# Tuning an antibody against a Salvia LEA protein

The target is a late embryogenesis abundant (LEA) protein, D-34-like, from Salvia; the sequence used here may be just one domain of it.

Target sequence: MNTNEEESPKAAEPIKYGDVFSVSGELAAAPIAPQDAAAVAAAEKSVLGVTPRSGVALVMKSAAEHNEQHGFVRHDDVTAAVKESGTEIAETTVVGHRLISESVGGQLLWRFTMDE

Starting antibody variable domains: VH: DVQLQESGPSLVKPSQTLSLTCSVTGDSIDSTIWSWIRKFPGNRLEYMGYVFINDITFYNPSLKSRISITRDTSKNQYYLDLNSVTTEDTATYYCANRQLEYWGQGTLVTVSA VL: DIVLTQSPATLSVTPGNSVSLSCRASQSIYNNLHWYQQKSHESPRLLIKFASTRLSGIPSRFSGSGSGTDFTLSINSVETEDFGMYFCQQSFQLPPTFGGGTKLEIK

The two are predicted to dock like this:
Amino acid sequence: MNTNEEESPKAAEPIKYGDVFSVSGELAAAPIAPQDAAAVAAAEKSVLGVTPRSGVALVMKSAAEHNEQHGFVRHDDVTAAVKESGTEIAETTVVGHRLISESVGGQLLWRFTMDE
Amino acid sequence: DVQLQESGPSLVKPSQTLSLTCSVTGDSIDSTIWSWIRKFPGNRLEYMGYVFINDITFYNPSLKSRISITRDTSKNQYYLDLNSVTTEDTATYYCANRQLEYWGQGTLVTVSA
Amino acid sequence: DIVLTQSPATLSVTPGNSVSLSCRASQSIYNNLHWYQQKSHESPRLLIKFASTRLSGIPSRFSGSGSGTDFTLSINSVETEDFGMYFCQQSFQLPPTFGGGTKLEIK
């Protein structure tokens, strides 16, 4: 009931996975959800020990906050991709660098390097 | 349809700050990640960085701490500042969206004494 | 950074003939390779995304192929408006990087 009074009437559009990542299919059209961002952030901390500046979670958190503030998603929303297929963070060590890959729903969101 | 247009000075002196504006129409600047790219004489393209909402940025390490990309939602614009320029920063500067599908027309900036 | 090497640097062709342009990545980028055309005094124009997907409005004489490290842009029956620079670009890893370009010129 009271959530309608908090909803912004702005003409803004939801920020979708396809707007910020090179992904396809149903994921590309899905608004980035707060629980998706939380899941990736938790995975980054678990696997990497830190929240990397070049990582996906910071972008997802900002997008999810935008979507929630404008009423496109609720705080407890999670996309089907994360709910059913989850998130994945893979790390490979190359000379002098850690190469990080971050995926949602089996699709690579992006890759970056971290210094050792 | 999304349109981007660069604006700013065409001549900058060495050691000064190069400052450019990208004006976006047909889409909200809050909708996605927006980029700056430059093309040097000799046809070398360099991705400079991007900006997103909540001050989220990425800067190419090749530019070190010289680059700043900022945005103004009320004007639907985003900006490039490149500090301490040298003649090696002479290039055509482009704004573009995240996927590098929509580009501005480009603006030539010459760094010369 | 991922290095993209384009060859040849210059390709001279008589209109009506077909050409192939090469882009080689320093490591596998899967299909995350995109092709651009840039004519004099214009901004880059995206032709092919994800190695082989032609954008709407791009003539069918343009096609892309390859995956992993070796990619090819093919232009069948080159027309006079096709002369200019062609760049490949990878979106696999930050920062995005570009090849050095191939200049397509009239023979």

The site combines helical residues (G18 to V20, and L58, V59, S62, A63 and H66), strand residues (T92, V94 and L108 to T113) and loop residues such as I15 and F21 to S24.

Antibody residues carry H: for the heavy chain or L: for the light chain, while target residues have no prefix. Numbering runs sequentially along each chain. All structures and binding effects here come from computation, not from measurement. Each step modifies the best design so far, and only improvements carry forward.

## Step 1: H:R98E

What does reversing a charge in CDR-H3 do?

Prediction: H:R98E is expected to diminish binding sharply. The arginine hydrogen-bonds to the V20 backbone and rests against V20 and W110; with glutamate, no reliable complex emerges. A long, positive side chain may suit this spot beside acidic D19.

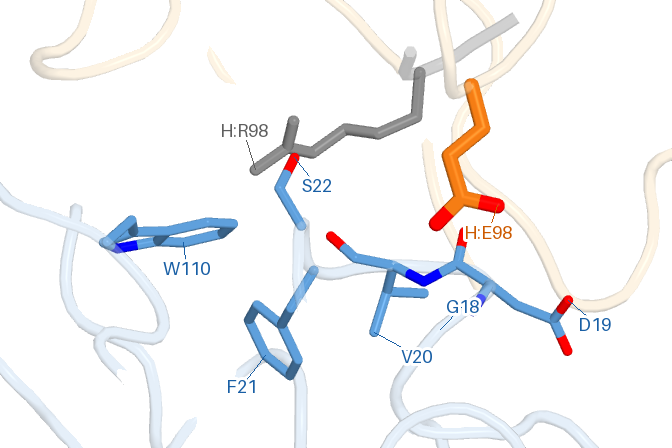
H:R98E overlaid on the earlier pose near D19, V20 and W110, with the old side chain gray, the new orange and target residues blue. Throughout, dashed lines are the polar contacts of just the one model drawn; the discussion ignores those that don't recur across predictions.

## Step 2: H:T32S and H:I53A

How do smaller side chains fare in CDR-H1 and CDR-H2?

Prediction: The pair is computed to be deleterious. H:T32 hydrogen-bonds to the D19 backbone, and H:I53 lies against S62 and H66. Trimming both leaves the antibody's placement uncertain, perhaps through lost packing.

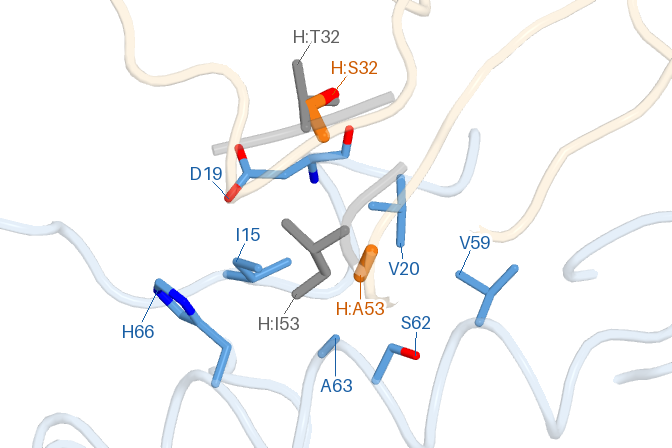
H:T32S and H:I53A overlaid on the earlier pose near D19, S62 and H66.

## Step 3: H:T32Y and H:R98W

What about aromatic rings in CDR-H1 and CDR-H3?

Prediction: This variant is predicted to bind much worse. The original residues hydrogen-bond to the backbone at D19 and V20. Bulky rings may not reproduce that geometry, and no dependable arrangement is found.

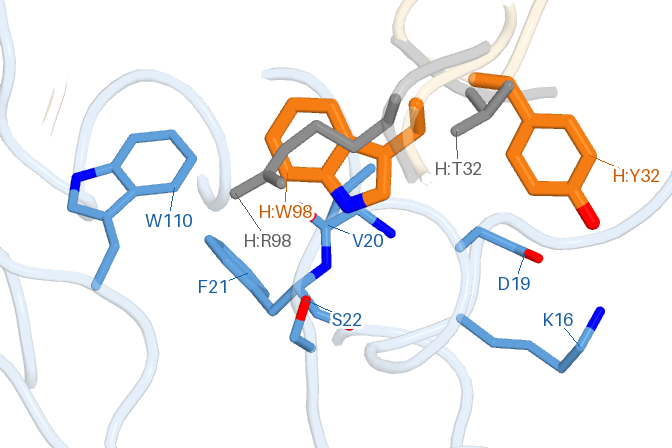
H:T32Y and H:R98W overlaid on the earlier pose near D19, V20 and W110.

## Step 4: H:I33G, H:Y50P, L:F92L and L:L94A

What follows from reducing bulk in both chains?

Prediction: Modelled binding diminishes greatly. H:I33 meets V20, H:Y50 grazes V59 and W110, and in CDR-L3, L:F92 and L:L94 cover L108, W110 and R111. The variant has no clear placement, plausibly because so much hydrophobic surface disappears.

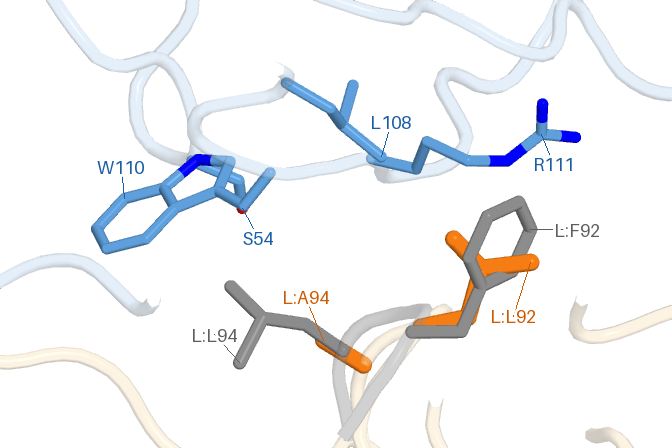
L:F92L and L:L94A overlaid on the earlier pose near L108, W110 and R111.

## Step 5: H:I56T, H:R98L, L:F92V and L:L94G

How does trimming CDR-L3 combine with heavy-chain polarity changes?

Prediction: The set is expected to be strongly deleterious. H:I56 only brushes L58, V59 and S62, but the other substitutions remove arginine's hydrogen-bonding group and shrink side chains facing L108 to R111. The complex becomes uncertain, with no single cause identifiable.

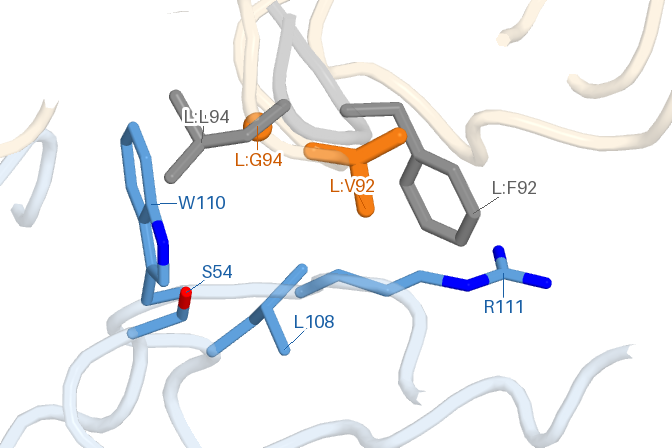
L:F92V and L:L94G near L108, W110 and R111.

## Step 6: H:S31I

What does a hydrophobic residue do at this CDR-H1 position?

Prediction: H:S31I is predicted to diminish binding greatly. Serine only skims I15 and D19, yet isoleucine leaves no trustworthy fit. Those faint contacts do not explain so large an effect.

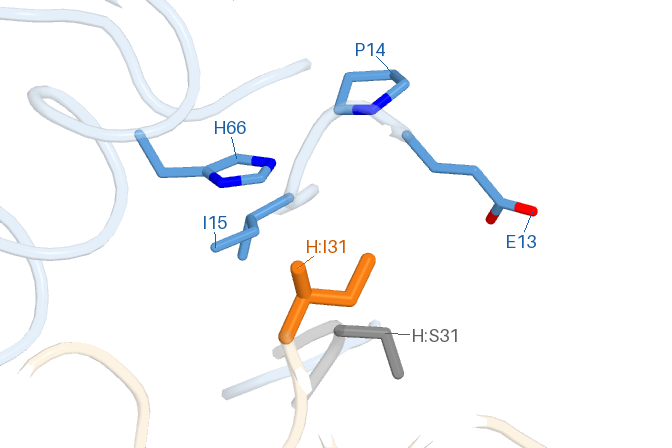
H:S31I near E13, P14, I15 and H66.

## Step 7: H:Q99V

And a hydrophobic residue in CDR-H3?

Prediction: H:Q99V is predicted to boost binding, and it is kept. Glutamine's hydrogen bond to the G18 backbone gives way to light contact with G18, F21 and S22. The antibody shifts, bringing L:F50 against V23 and S24 and giving L:F92 a backbone-to-backbone hydrogen bond with R111. The benefit probably comes from this repositioning.

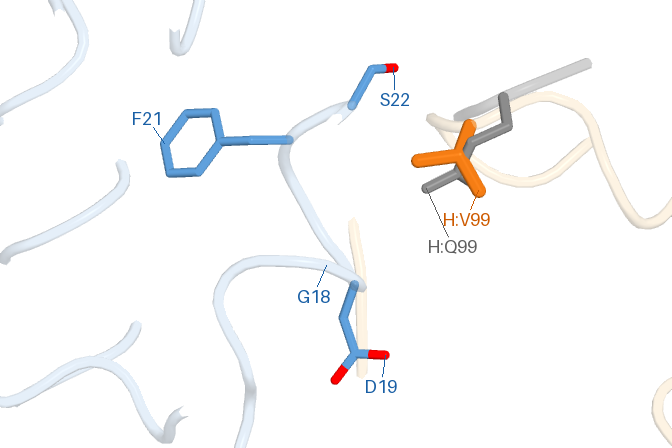
H:Q99V near G18, F21 and S22.

## Step 8: H:D27I, H:Y50I, H:I56Q and H:V99F

What happens when all the heavy-chain CDRs change together?

Prediction: The design is expected to bind far worse. H:D27 and H:V99 make only glancing contacts, but H:Y50 now leans on W110, and H:I56 on L58 and V59. Disturbing that packing, or crowding H:99, could explain why the variant lacks a convincing fit.

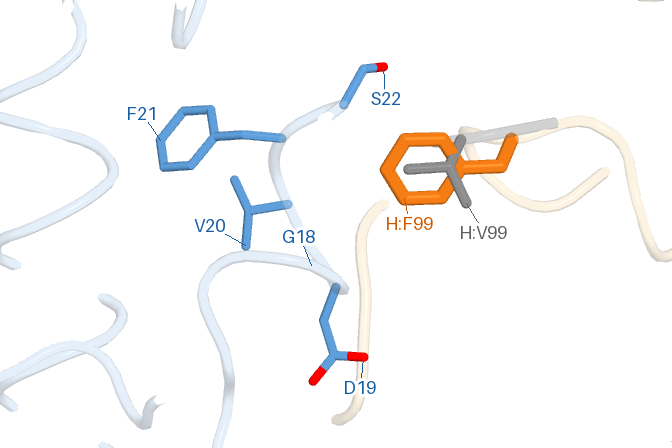
H:V99F near G18, F21 and S22.

## Step 9: H:I53V

Does one carbon in CDR-H2 matter?

Prediction: H:I53V is computed to be strongly deleterious. Isoleucine sits against S62, whereas the valine variant cannot be placed reliably. Reach may matter, though this contact hardly accounts for the size of the drop.

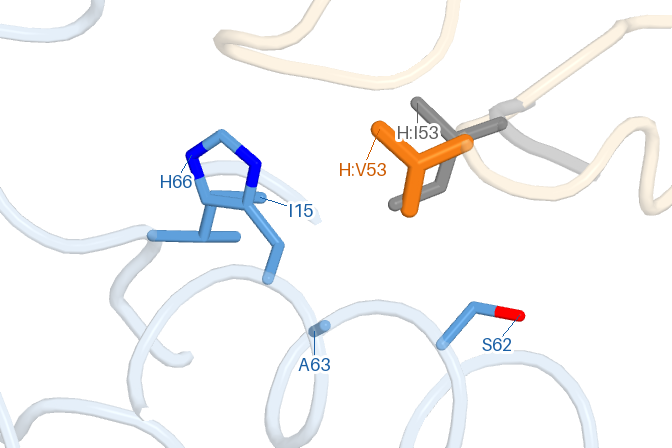
H:I53V near I15, S62 and H66.

## Step 10: L:F50Q

How does an amide compare with a ring in CDR-L2?

Prediction: L:F50Q is predicted to bind worse. Phenylalanine spans S22, V23 and S24; glutamine instead hydrogen-bonds to the S22 backbone, and H:F52 loses its packing with V20. The new bond apparently cannot replace broad contact along the loop.

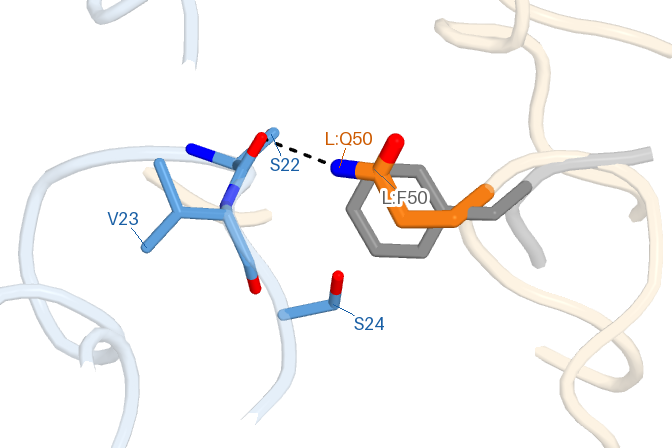
L:F50Q beside S22, V23 and S24.

## Step 11: H:I33L and L:N32K

What comes of changing the first CDR of each chain?

Prediction: The pair is expected to boost binding greatly, and both join the best design so far. H:L33 keeps isoleucine's contacts with V20 and V59 and also reaches W110. Where L:N32 merely grazes S22, the longer L:K32 hydrogen-bonds to the backbones of S22 and L108, bridging loop and strand. L:S91 also gains a hydrogen bond to S22. Either substitution, or both, may be responsible.

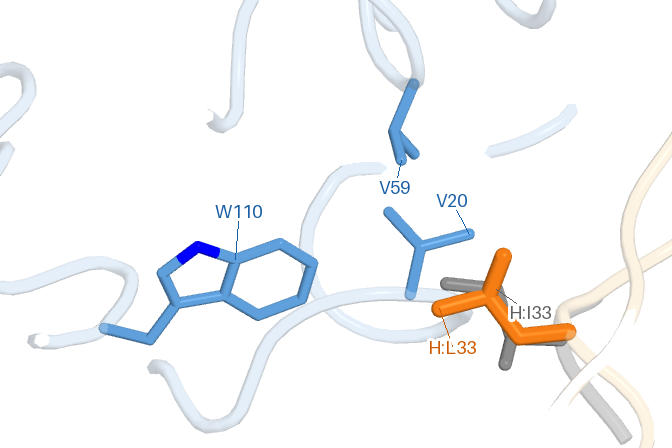
H:I33L among V20, V59 and W110.

## Step 12: H:I56P and L:Q93R

What do proline in CDR-H2 and arginine in CDR-L3 bring?

Prediction: Computed binding diminishes steeply. H:I56 contacts L58 and V59, while L:Q93 lies against R111 and hydrogen-bonds to it. No credible complex remains; proline may distort its loop, and arginine may repel R111.

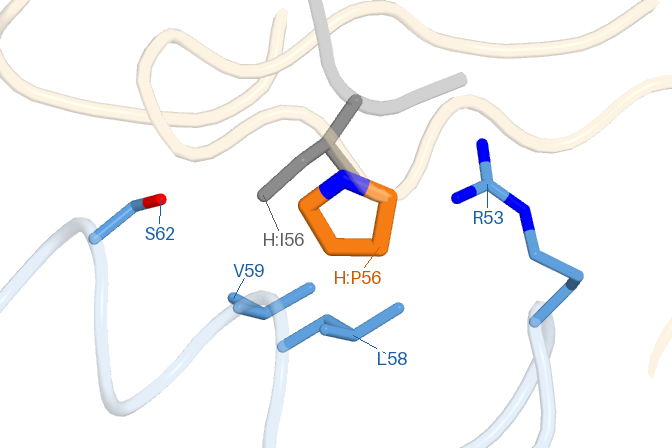
H:I56P overlaid on the earlier pose near L58, V59 and S62.

## Step 13: H:R98N

How does a short, neutral side chain fare at H:98?

Prediction: H:R98N is predicted to be highly deleterious. Arginine rests against V20, but asparagine hydrogen-bonds to the S62 backbone in a different binding arrangement. As in step 1, arginine's length or charge seems to help position the antibody.

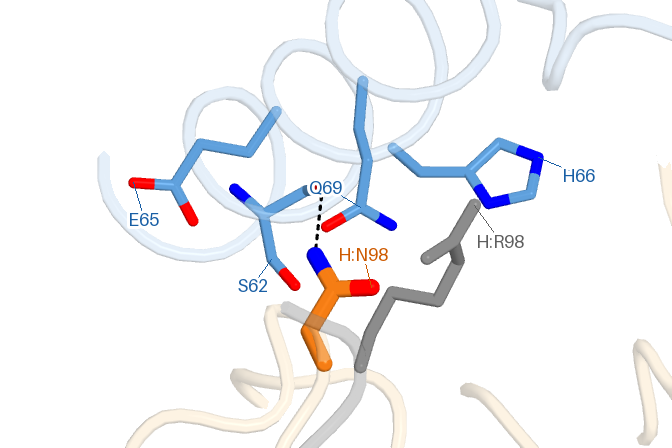
H:R98N near S62, E65 and H66, with the earlier antibody overlaid on the new pose.

## Step 14: H:T32Y and L:L94V

What if CDR-H1 gains bulk while CDR-L3 sheds some?

Prediction: The variant is modelled to bind much worse. L:V94 preserves leucine's W110 contact and backbone hydrogen bond with R111, but H:Y32 loses threonine's bond to D19. The antibody shifts, loosening H:L33 from W110, and H:F52 and H:R98 from V20. Tyrosine looks the likelier cause, though it is never tested alone.

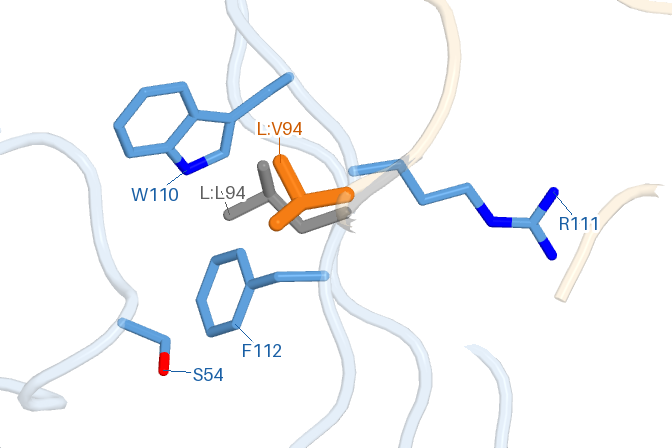
L:L94V near W110 and R111.

## Step 15: H:G26L, H:T32W, H:R98W and L:F92T

How do larger heavy-chain residues combine with a smaller one in CDR-L3?

Prediction: A strongly deleterious effect is expected. H:G26 only skims K10, but H:T32 bonds to D19, H:R98 meets V20, and L:F92 covers L108 and R111. Replacing them together leaves the binding geometry unresolved, possibly because several anchors change at once.

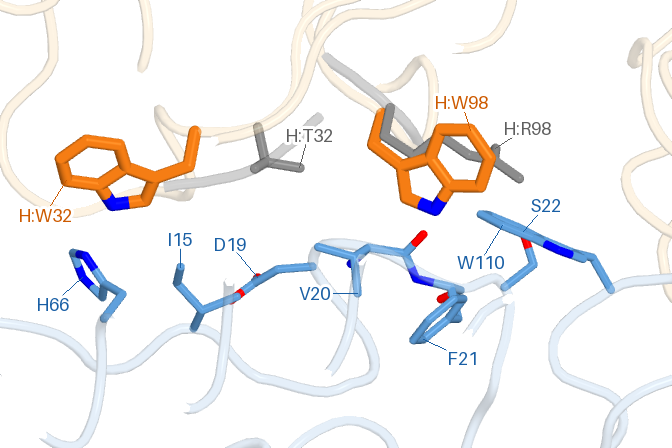
H:T32W and H:R98W overlaid on the earlier pose near D19, V20 and W110.

## Step 16: H:W34Y, H:N54G, H:E101R and L:Q27W

What results from changes across the heavy-chain CDRs and CDR-L1?

Prediction: The set is predicted to be beneficial and carries forward. L:W27 trades glutamine's hydrogen bond with R111 for packing across T92, V94 and R111, a surface that plausibly suits a broad ring. H:G54 gives up asparagine's hydrogen bond to S62, while the H:I53 backbone gains one. H:34 and H:101 make no persistent target contact before or after.

Elsewhere, H:R98 forms a salt bridge with D19 and H:V99 settles against V20, although H:L33 loses V59 and W110, and H:I56 loses V59. No substitution can be credited individually.

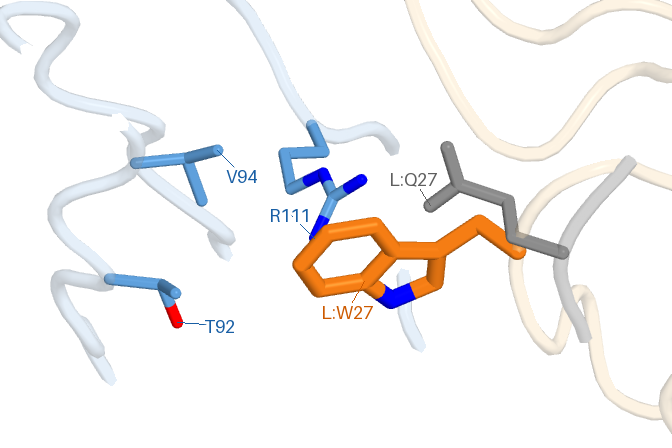
L:Q27W beside T92, V94 and R111.

## Step 17: H:S31D, H:Y50R, H:F52Y and H:I56V

How does a more polar heavy-chain surface fare?

Prediction: It is expected to diminish binding. H:D31 loses serine's faint contacts, H:R50 only grazes W110 where tyrosine packs against it, and H:V56 retains L58. H:Y52 keeps V20 and V59 but exchanges I15, S62 and A63 for W110. Other residues gain packing with I15 and F21, but H:V99 loosens from S22, and the hydrogen bond and salt bridge to D19 vanish, which may outweigh the gains.

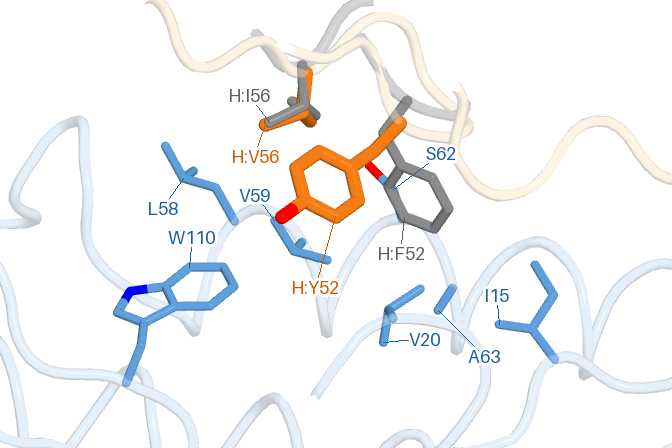
H:F52Y and H:I56V near V20, L58, V59 and W110.

## The resulting design

The best design overall comes from step 16 and carries H:I33L, H:W34Y, H:N54G, H:Q99V, H:E101R, L:Q27W and L:N32K. It is predicted to bind far better than the starting antibody, with a confidently modelled interface.

Final sequence: VH: DVQLQESGPSLVKPSQTLSLTCSVTGDSIDSTLYSWIRKFPGNRLEYMGYVFIGDITFYNPSLKSRISITRDTSKNQYYLDLNSVTTEDTATYYCANRVLRYWGQGTLVTVSA VL: DIVLTQSPATLSVTPGNSVSLSCRASWSIYNKLHWYQQKSHESPRLLIKFASTRLSGIPSRFSGSGSGTDFTLSINSVETEDFGMYFCQQSFQLPPTFGGGTKLEIK

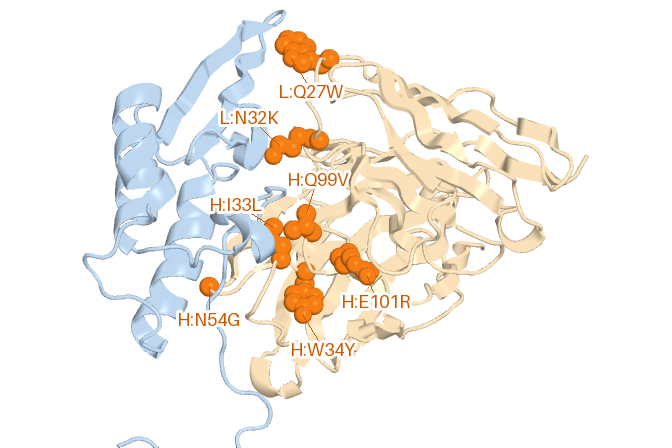
The final complex, with the target pale blue, the antibody pale orange and substituted side chains as orange spheres.

## What this target wants

On the heavy chain, the predictions favor polar anchors at D19 surrounded by hydrophobic packing. Threonine at H:32 and arginine at H:98 supply the anchors. H:L33, H:F52 and a compact H:V99 gather around V20, H:Y50 meets W110, and H:I53 and H:I56 follow the helix from L58 to H66.

On the light chain, they favor rings at L:50 for the S22 to S24 loop and at L:27 and L:92 for the strands, with lysine at L:32 linking loop and strand. CDR-L3 holds R111 through L:Q93 and backbone hydrogen bonds. Many of these preferences rest on grouped substitutions, so they remain tentative.

The clearest things to avoid are glutamate or asparagine at H:98, isoleucine at H:31, valine at H:53 and glutamine at L:50. Grouped changes also argue against large rings at H:32, proline in CDR-H2 and smaller side chains at L:92.